User: The target is a DUF3783 domain-containing protein from Eubacteriales, possibly just one domain of it.

Target sequence: MREMVLYYNTVQNPNVAKLKGVLVRMGVRIKNITPEQVTQTVGYLAGIEGYPESEIPEVLPVIEEEMLVMRGFTSRRMDELLMNLRKAGVPKIALKAVVTESNCGWSFYHLYEEIREEHKKMSL

Starting nanobody, numbered sequentially: EVQLVESGGGLVQPGGSLRLSCTTSTSNFRLLIMGWYRQAPGKQRELVASIDNDGDPNYADSMKGRFTISRDNARNTVFLEMNNLTTEDTAVYYCNAELILKAGSLPDYWGQGTQVTVSS

Structure prediction before any mutation:
């Protein structure tokens, strides 16, 4: 399984270039997720066979937070990625996740809602 | 909020040993990666060692052979055994944990740190 990051960010800043630099140096593929793609499934966006493109609804929900979603990483490689982001001066991304069998069929927006809720619960 | 509590720091003479431990404030989450980082005055925080949920360790090159990381998954605790300490090991040591939750989120947490001082 090839390592890939689904990266969502709508705010232009110099930390994006630092983040992408780390990913390139580690040989990790980058899939930039656009606001128009948030209703697509995680599996479709990650290029996983068996997840066809979804119809785009007339009204798209909005994600206003940065997200970093990892596919195909071992625990060691995840630790290495997070360490390298820190060394490069990339601020902590609150909404980090991994692709799982259970979330692979969810829309990217549904994933956002679920991981945001989990993050909130773990902060209480 | 998930809290990591470090203990075991202190003052030790060169050549001595210390064992650090770090325990989470809750047992109701899945710990994917736990680790130890350190920060000496005026330096960047650096990895010392990490260990995944299968017990596979990863050591910074300078720590190999002197430090041993281990974990007790039943108690959500990670340990760092430090041997043959030198003044260059003086730093605040921080526990770190990465969790994986049901939806796939991967939050990470840091302890407040424990001081290790190596001096004669």
């Amino acid at each position: 399984m090839r390592e890939m990051v689904l990266y969502y960010n709508t705010v232009q800043n110099p930390n994006v270039a630092k983040l992408k630099g780390v990913l390139v140096r580690m040989g990790v593929r980058i899939k930039n997720i656009t606001p128009e793609q948030v209703t697509q499934t995680v599996g479709y966006l990650a290029g996983i066979e068996g997840y066809p493109e979804s119809e785009i609804p007339e009204v798209l929900p909005v994600i206003e937070e940065e997200m970093l979603v990892m596919r195909g990483f071992t625990s060691r490689r995840m630790d290495e990625l997070l360490m390298n982001l820190r060394k490069a001066g990339v601020p902590k991304i609150a909404l980090k996740a991994v692709v799982t069998e259970s979330n692979c069929g969810w829309s990217f927006y549904h994933l956002y809602e679920e991981i945001r809720e989990e993050h909130k619960k773990m902060s209480l | 909020e998930v809290q990591l509590v470090e203990s075991g720091g202190g003052l030790v003479q060169p050549g001595g040993s210390l064992r650090l431990s770090c325990t989470t404030s809750t047992s109701n989450f899945r710990l994917l990666i736990m680790g130890w980082y350190r920060q000496a005055p005026g330096k960047q925080r650096e990895l010392v060692a990490s260990i995944d949920n299968d017990g596979d360790p990863n050591y910074a090159d300078s720590m190999k052979g002197r430090f041993t990381i281990s974990r007790d998954n039943a108690r959500n605790t990670v340990f760092l055994e430090m041997n043959n300490l030198t003044t260059e090991d003086t730093a605040v040591y921080y526990c770190n944990a990465e969790l994986i939750l049901k939806a796939g989120s991967l939050p990470d947490y840091w302890g407040q740190g424990t001081q290790v001082t190596v001096s004669s």

Advisor: All the structures and changes in binding discussed here are computed predictions, not laboratory measurements.

User: What happens with tryptophan in place of the binder's Phe29 and valine in place of Leu106? Phe29, in CDR1, rests on the target's Met122, while Leu106, in CDR3, packs against Lys96 and pairs backbones with it.

Advisor: The design ranks worse, so the starting sequence stays. Val106 keeps the backbone pairing and reaches the target's Met78 and Ala97, but Trp29 finds no steady partner, and the binder's Val2 also leaves Met122. Weaker packing around that methionine may be the cost.

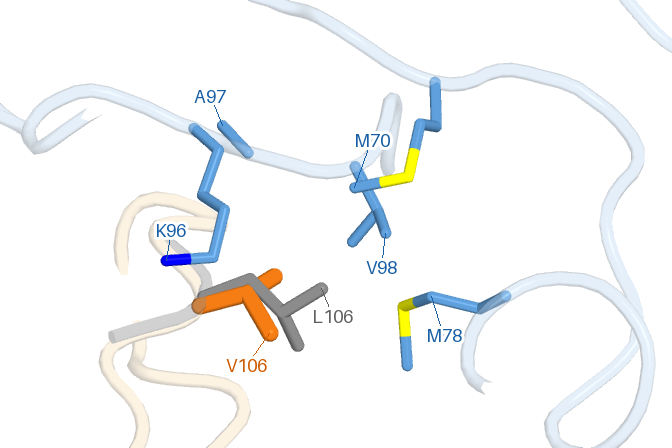
Valine in place of Leu106 by the target's Met78, Lys96 and Ala97, with the old side chain gray, the new one orange and target residues blue. The close-ups each come from a single predicted structure, whose polar contacts are dashed; the discussion ignores those that don't recur across predictions.

User: What about proline in place of Leu32 and arginine in place of Asn58? Leu32 grazes the target's Ser75 and Met78, and Asn58, in CDR2, lies against Arg76.

Advisor: This ranks better and becomes the working design. Pro32 settles on the target's Met78, and Arg58 extends to Glu80 and Met83. Proline may stiffen CDR1, and arginine suits an acidic neighbor, but either could account for the gain.

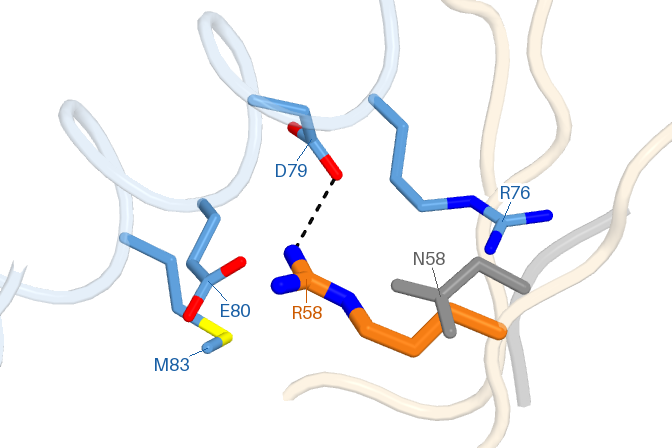
Arginine in place of Asn58, with the target's Arg76, Asp79, Glu80 and Met83.

User: And aspartate in place of Asn53, with leucine in place of Glu98? Asn53 only brushes the target's Ser75. Glu98, in CDR3, sits against Leu82 and the similarly charged Asp79.

Advisor: The pair ranks better, and both mutations join the working design. Asp53 hydrogen-bonds to the target's Ser75, while Leu98 keeps the packing on Leu82. Replacing a repelling charge with a hydrophobic side chain plausibly helps, though the two effects aren't separated.

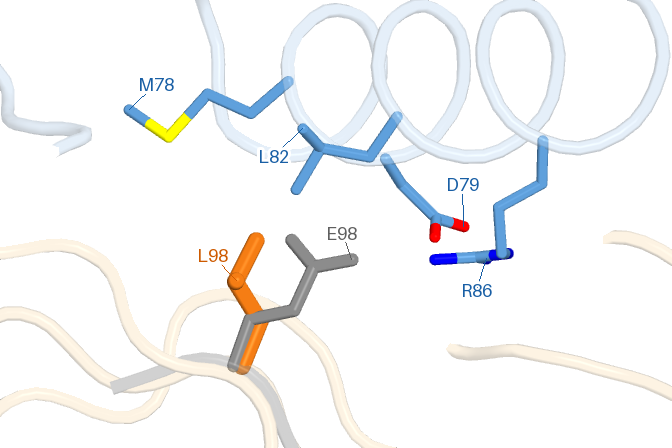
Leucine in place of Glu98, with the target's Met78, Asp79, Leu82 and Arg86.

User: Suppose we put tyrosine in place of Ile33 and lysine in place of Ser105. Ile33 packs on the target's Ser75 and Asp79. Ser105, in CDR3, lies against Ile115 and Glu118 and hydrogen-bonds to the latter.

Advisor: That design ranks far worse and is dropped. Tyr33 adds a contact with the target's Arg76, and Lys105 hydrogen-bonds to His119 and the Ala94 backbone. These new contacts don't explain the fall.

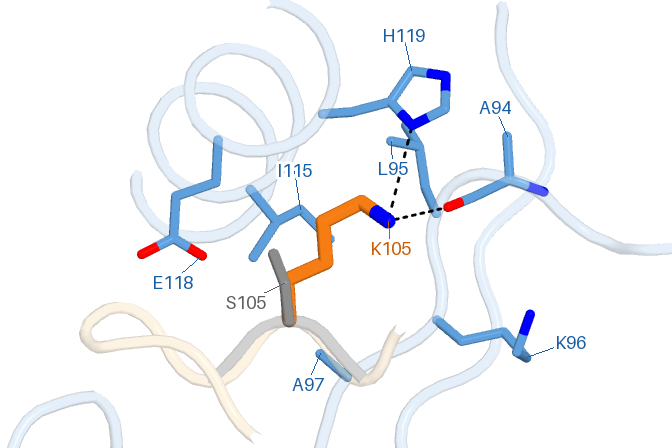
Lysine in place of Ser105, with the target's Ala94, Ile115, Glu118 and His119.

User: How about methionine in place of Pro32 and valine in place of Ile100? Pro32 now touches the target's Ser75, and Ile100 rests on Met78 and Val98.

Advisor: Far worse than the working design is how this ranks. Met32 has no stable contact, and the shorter Val100 hardly reaches the target's Val98. The binder's Asp53 also loses its bond to Ser75. Loosened packing at either mutated site could be responsible.

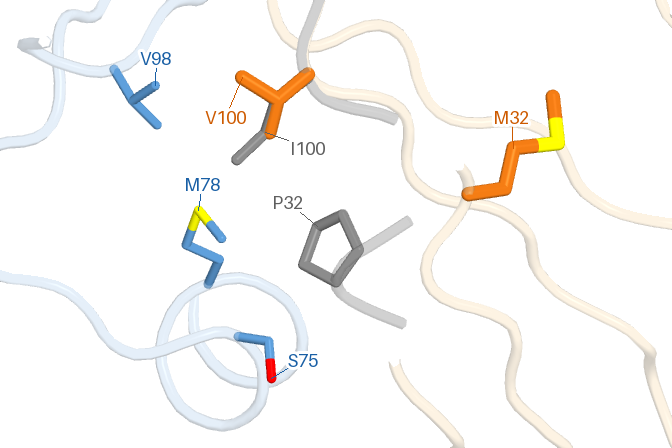
Methionine in place of Pro32 and valine in place of Ile100, with the target's Ser75, Met78 and Val98.

User: In CDR2, Ser50 hydrogen-bonds to the target's Asp79, and Asp53 to Ser75. What do lysine in place of Ser50 and tyrosine in place of Asp53 do?

Advisor: The ranking hardly moves, so neither is kept. Lys50 forms a salt bridge with the target's Asp79, while Tyr53 only skims Ser75. A gain may offset a loss, or neither bond may matter much.

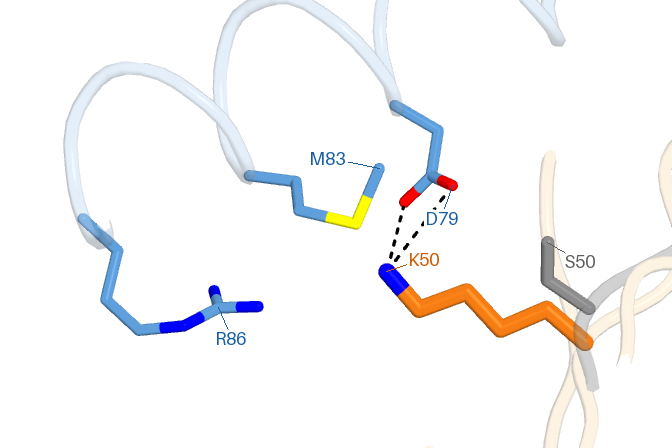
Lysine in place of Ser50, with the target's Asp79, Met83 and Arg86.

User: What of asparagine in place of Asp52 and phenylalanine in place of Leu101? Asp52 is just within reach of the target's Ser75 and Arg76, and Leu101 packs on Glu118 and Met122.

Advisor: It ranks about the same, and the working design stands. Asn52 sits closer to the target's Ser75 and Arg76, but Phe101 retains only Glu118. Packing seems to be redistributed without a net gain.

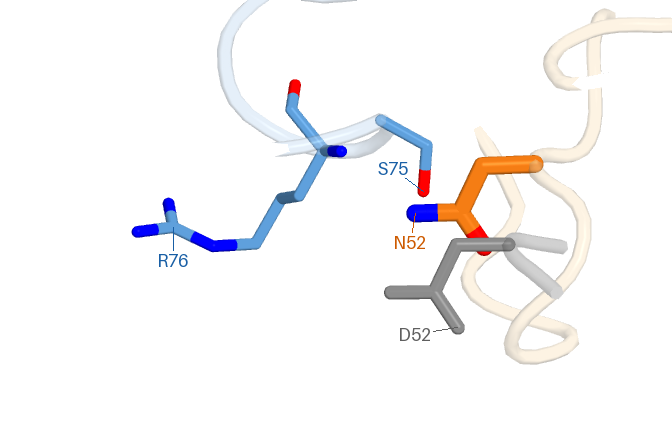
Asparagine in place of Asp52, with the target's Ser75 and Arg76.

User: Consider leucine in place of Ile33, which lies on the target's Ser75 and Asp79, and serine in place of Asp56, which grazes Arg76.

Advisor: The design ranks roughly level and isn't adopted. Leu33 keeps the old contacts and adds the target's Arg76, to which Ser56 hydrogen-bonds through its backbone. Leucine matches isoleucine in size and hydrophobicity, which probably makes it an acceptable substitute.

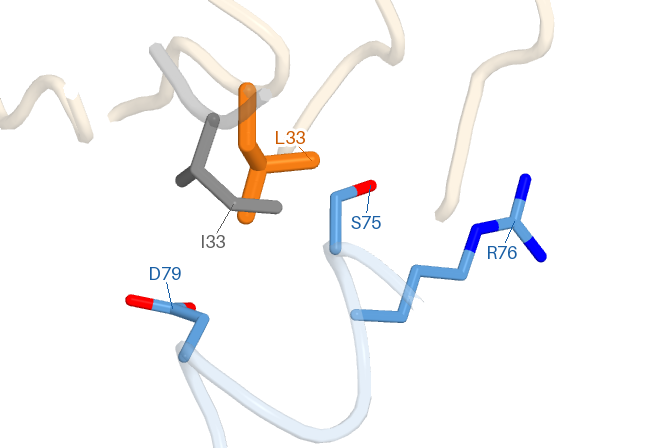
Leucine in place of Ile33, with the target's Ser75, Arg76 and Asp79.

User: And aspartate in place of that same Ile33, with glutamine in place of Ser105, which touches the target's Ile115 and Glu118?

Advisor: This one ranks far worse and is discarded. The complex is too uncertain to assign contacts. Asp33 would put a negative charge beside the target's Asp79, a plausible problem, but Gln105 may contribute too.

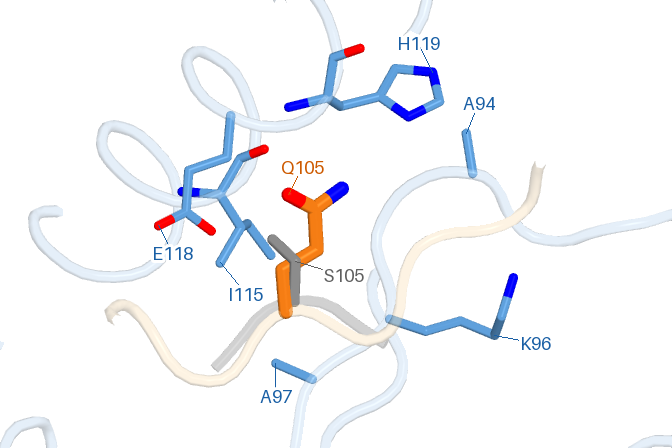
Glutamine in place of Ser105, with the target's Ile115, Glu118 and His119.

User: What follows from leucine in place of Ala103 and glutamate in place of Leu106? Ala103 packs on the target's Trp106, Glu114 and Glu118, and its backbone bonds to Asn103 and Glu118. Leu106 now covers the target's Met70, Met78, Lys96, Ala97 and Val98.

Advisor: The result ranks far worse, with no reliable binding arrangement predicted, so the working design stays. Both mutations alter closely packed parts of CDR3, and together they may unsettle the loop.

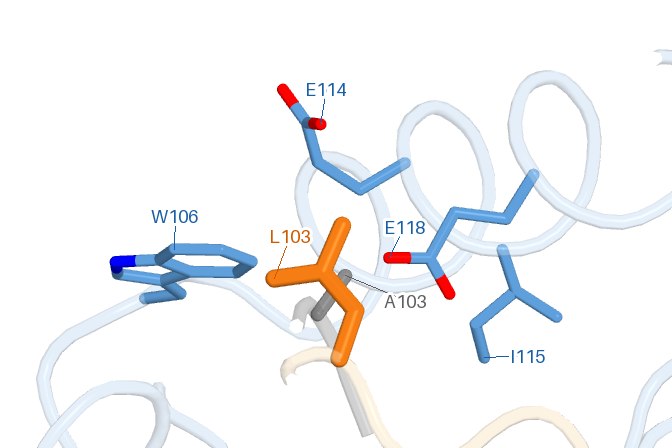
Leucine in place of Ala103, with the target's Trp106, Glu114, Ile115 and Glu118.

User: How does it go with lysine in place of Asp53, which bonds to the target's Ser75, and tryptophan in place of Pro57, which has no steady partner?

Advisor: There is no real change in rank, and neither carries forward. Lys53 makes no lasting contact, and Trp57 just brushes the target's Arg76. Since even a charge reversal is tolerated, position 53 probably contributes little.

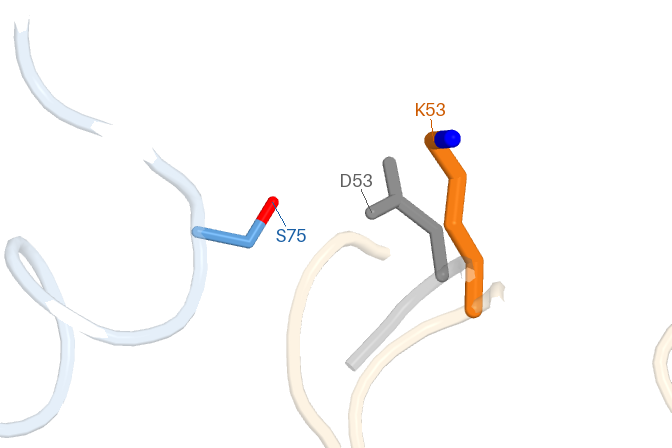
Lysine in place of Asp53, with the target's Ser75.

User: Take histidine in place of Ala103 and glutamate in place of Ser105. Both original residues touch the target's Glu118, with Ala103 also on Trp106 and Ser105 on Ile115.

Advisor: They rank on a par with the working design, which remains. His103 preserves alanine's contacts, so a larger residue can fit there. Glu105 gains hydrogen bonds to the target's His119 but sits near the negative Glu118, and these effects may cancel.

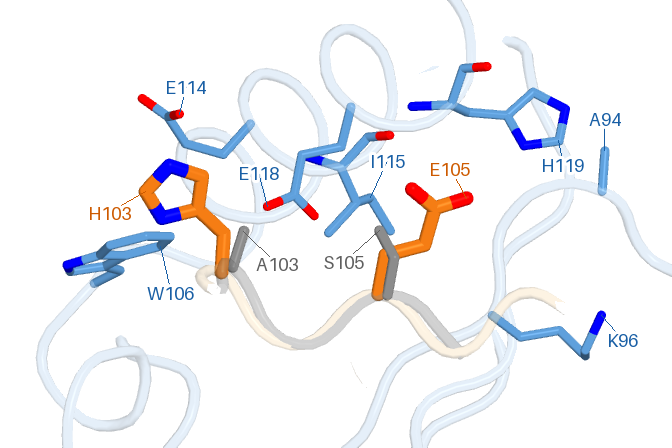
Histidine in place of Ala103 and glutamate in place of Ser105, with the target's Trp106, Ile115, Glu118 and His119.

User: What if we use tyrosine in place of Leu106, on the target's patch around Met70 and Met78, and glycine in place of Asp108, which forms salt bridges with Lys92 and Lys96?

Advisor: The design ranks much the same and is set aside. Tyr106 keeps the backbone pairing with the target's Lys96 and packs on Met70, Met78, Leu82 and Val98. Gly108 loses the salt bridges, so either they are dispensable or tyrosine compensates.

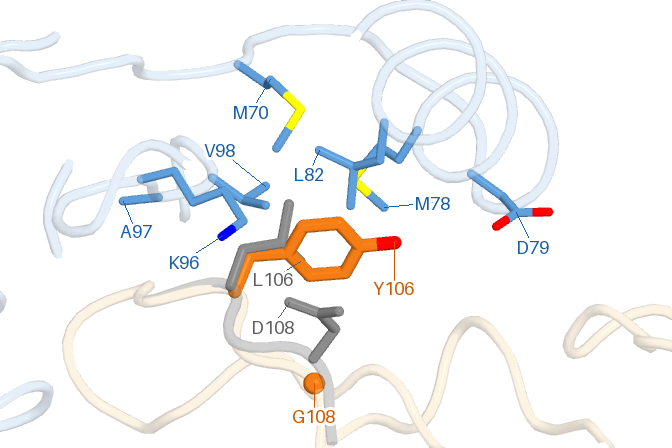
Tyrosine in place of Leu106 and glycine in place of Asp108, with the target's Met70, Met78, Leu82 and Lys96.

User: And asparagine in place of both Pro32, which touches the target's Ser75, and Ser105, which touches Ile115 and Glu118?

Advisor: That ranks worse, so we keep the working design. Asn32 scarcely meets the target's Ser75. Asn105 still bonds to Glu118, but its own backbone and that of the binder's Lys102 no longer do. A shifted CDR3 or the loss of proline's rigidity could explain the decline.

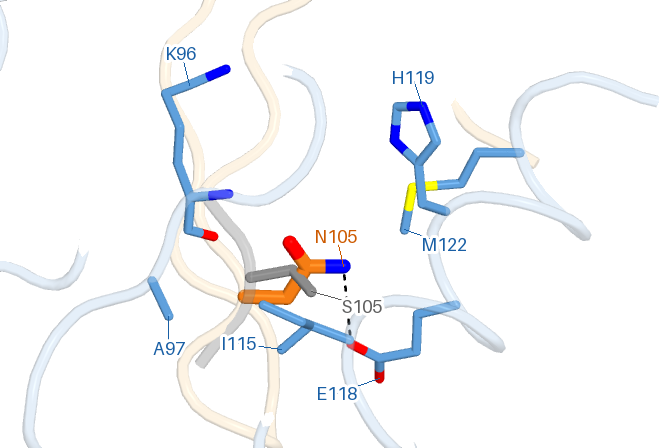
Asparagine in place of Ser105, with the target's Ile115, Glu118 and His119.

User: Now try asparagine in place of Asp52, which grazes the target's Ser75 and Arg76, with valine in place of Ser105, which hydrogen-bonds to Glu118.

Advisor: The rank holds about steady, and nothing is adopted. Asn52 again packs on the target's Ser75 and Arg76. Val105 lies against Glu114, Ile115 and Glu118 without hydrogen bonds, suggesting that nonpolar packing can stand in for serine's bonding.

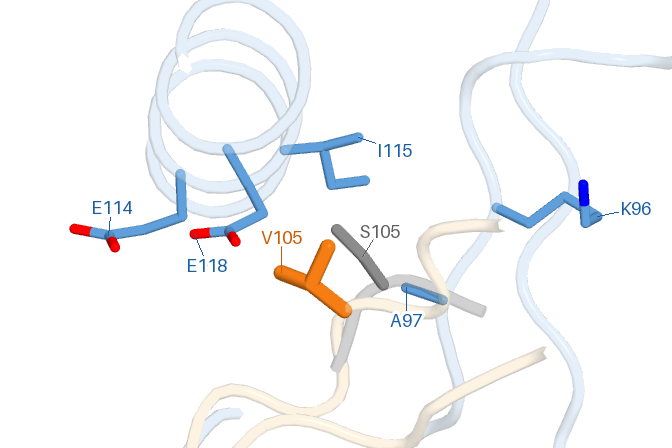
Valine in place of Ser105, with the target's Glu114, Ile115 and Glu118.

User: What comes of glutamate in place of Leu106 alongside isoleucine in place of Tyr109? Leu106 spans the target's Met70, Met78 and Lys96 through Val98, and Tyr109 rests on Met122.

Advisor: It ranks no better and no worse, leaving the working design unchanged. Glu106 keeps leucine's packing and backbone pairing, while Ile109 nearly loses the target's Met122. Glutamate is tolerated here, so the earlier large drop probably involved Leu103, alone or in combination.

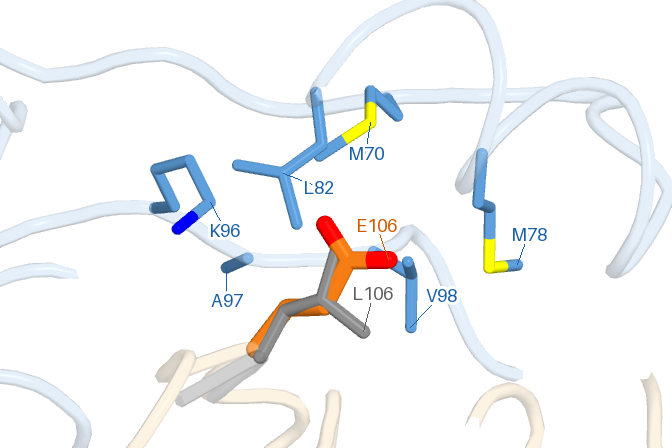
Glutamate in place of Leu106, with the target's Met70, Met78, Lys96 and Val98.

User: How about leucine in place of Asp53 and glutamine in place of Arg58? Asp53 bonds to the target's Ser75, and Arg58 forms a salt bridge with Glu80 while lying near the positive Arg76.

Advisor: Again the design ranks about even and isn't kept. Neither new residue holds a steady contact. Losing Arg58's attraction may be balanced by relieving its repulsion, and neither CDR2 side chain appears essential.

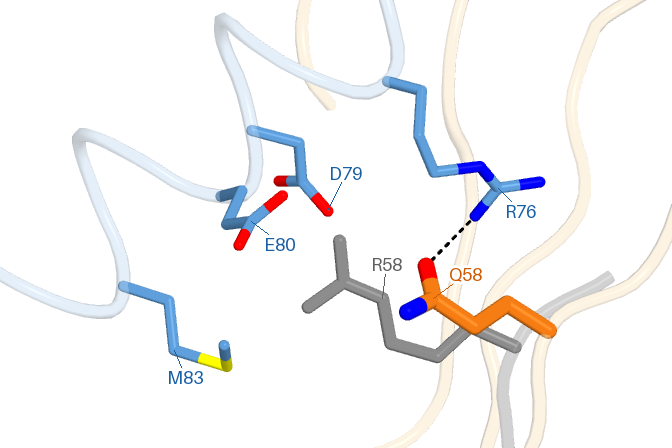
Glutamine in place of Arg58, with the target's Arg76, Asp79 and Glu80.

User: What about glutamine in place of Ile100, which packs on the target's Met78 and Val98, and alanine in place of Ser105, which touches Ile115 and bonds to Glu118?

Advisor: This ranks far better and becomes the working design. Gln100 stays on the target's Val98, and Ala105 packs on Ile115 and Glu118 without serine's hydrogen bonds. The binder's Ile33 also regains Met78. A small nonpolar residue may seat CDR3 more comfortably against the helix, but the contacts don't explain so large a gain, and neither mutation is tested alone.

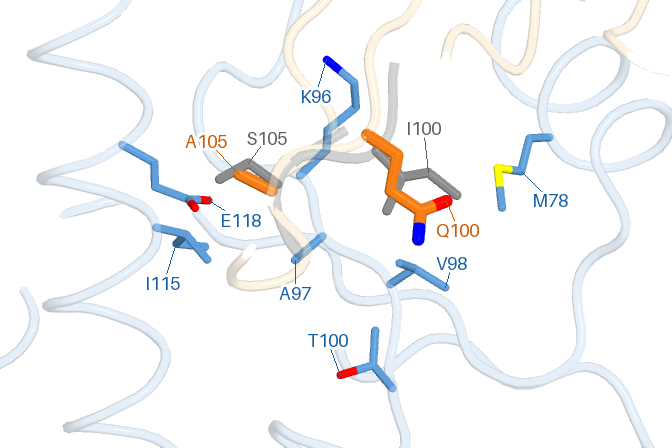
Glutamine in place of Ile100 and alanine in place of Ser105, with the target's Met78, Val98, Ile115 and Glu118.

User: Which design is best overall, and what does this target want from a binder?

Advisor: The best carries Pro32, Asp53, Arg58, Leu98, Gln100 and Ala105. It ranks far better than the start, with a confidently predicted interface.

Its sequence: EVQLVESGGGLVQPGGSLRLSCTTSTSNFRLPIMGWYRQAPGKQRELVASIDDDGDPRYADSMKGRFTISRDNARNTVFLEMNNLTTEDTAVYYCNALLQLKAGALPDYWGQGTQVTVSS

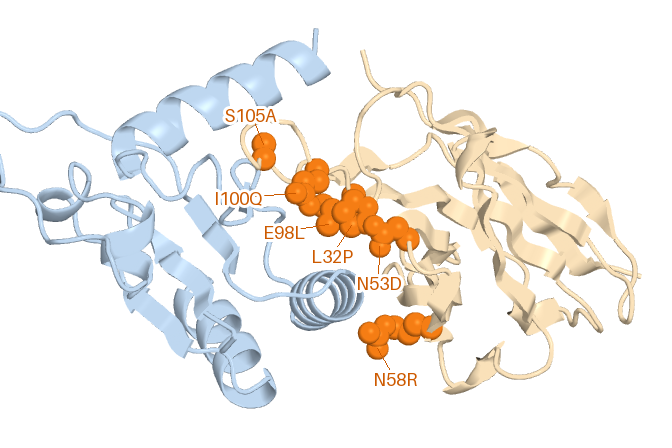
The final complex, with the target pale blue, the binder pale orange and side chains that differ from the start as orange spheres.

Advisor: The predictions favor a CDR3 anchored by its backbone. The binder's Gly104 and Leu106 pair with the target's strand at Val98 and Lys96, while Lys102 and Ala103 bond to Glu118. Alanine at 103 and 105 fits against the target's Trp106 and Ile115, respectively. Leucine at 106 covers Met70 and Met78, although tyrosine or glutamate can serve, and glutamine at 100 rests on Val98.

Along the target's helix from Ser75 to Arg86, the favored binder has proline at 32, isoleucine or leucine at 33, and leucine at 98, which removes an acid from beside Asp79. Polar residues at 50, 53 and 58 add bonds but appear replaceable. Farther off, the binder's Phe29 and Leu101 cover the target's Met122.

Because the mutations come in pairs, the warnings are tentative. The predictions discourage tryptophan at 29 with valine at 106, replacing Pro32, shortening position 100 to valine, and leucine at 103. They also disfavor tyrosine or aspartate at 33 and lysine, glutamine or asparagine at 105.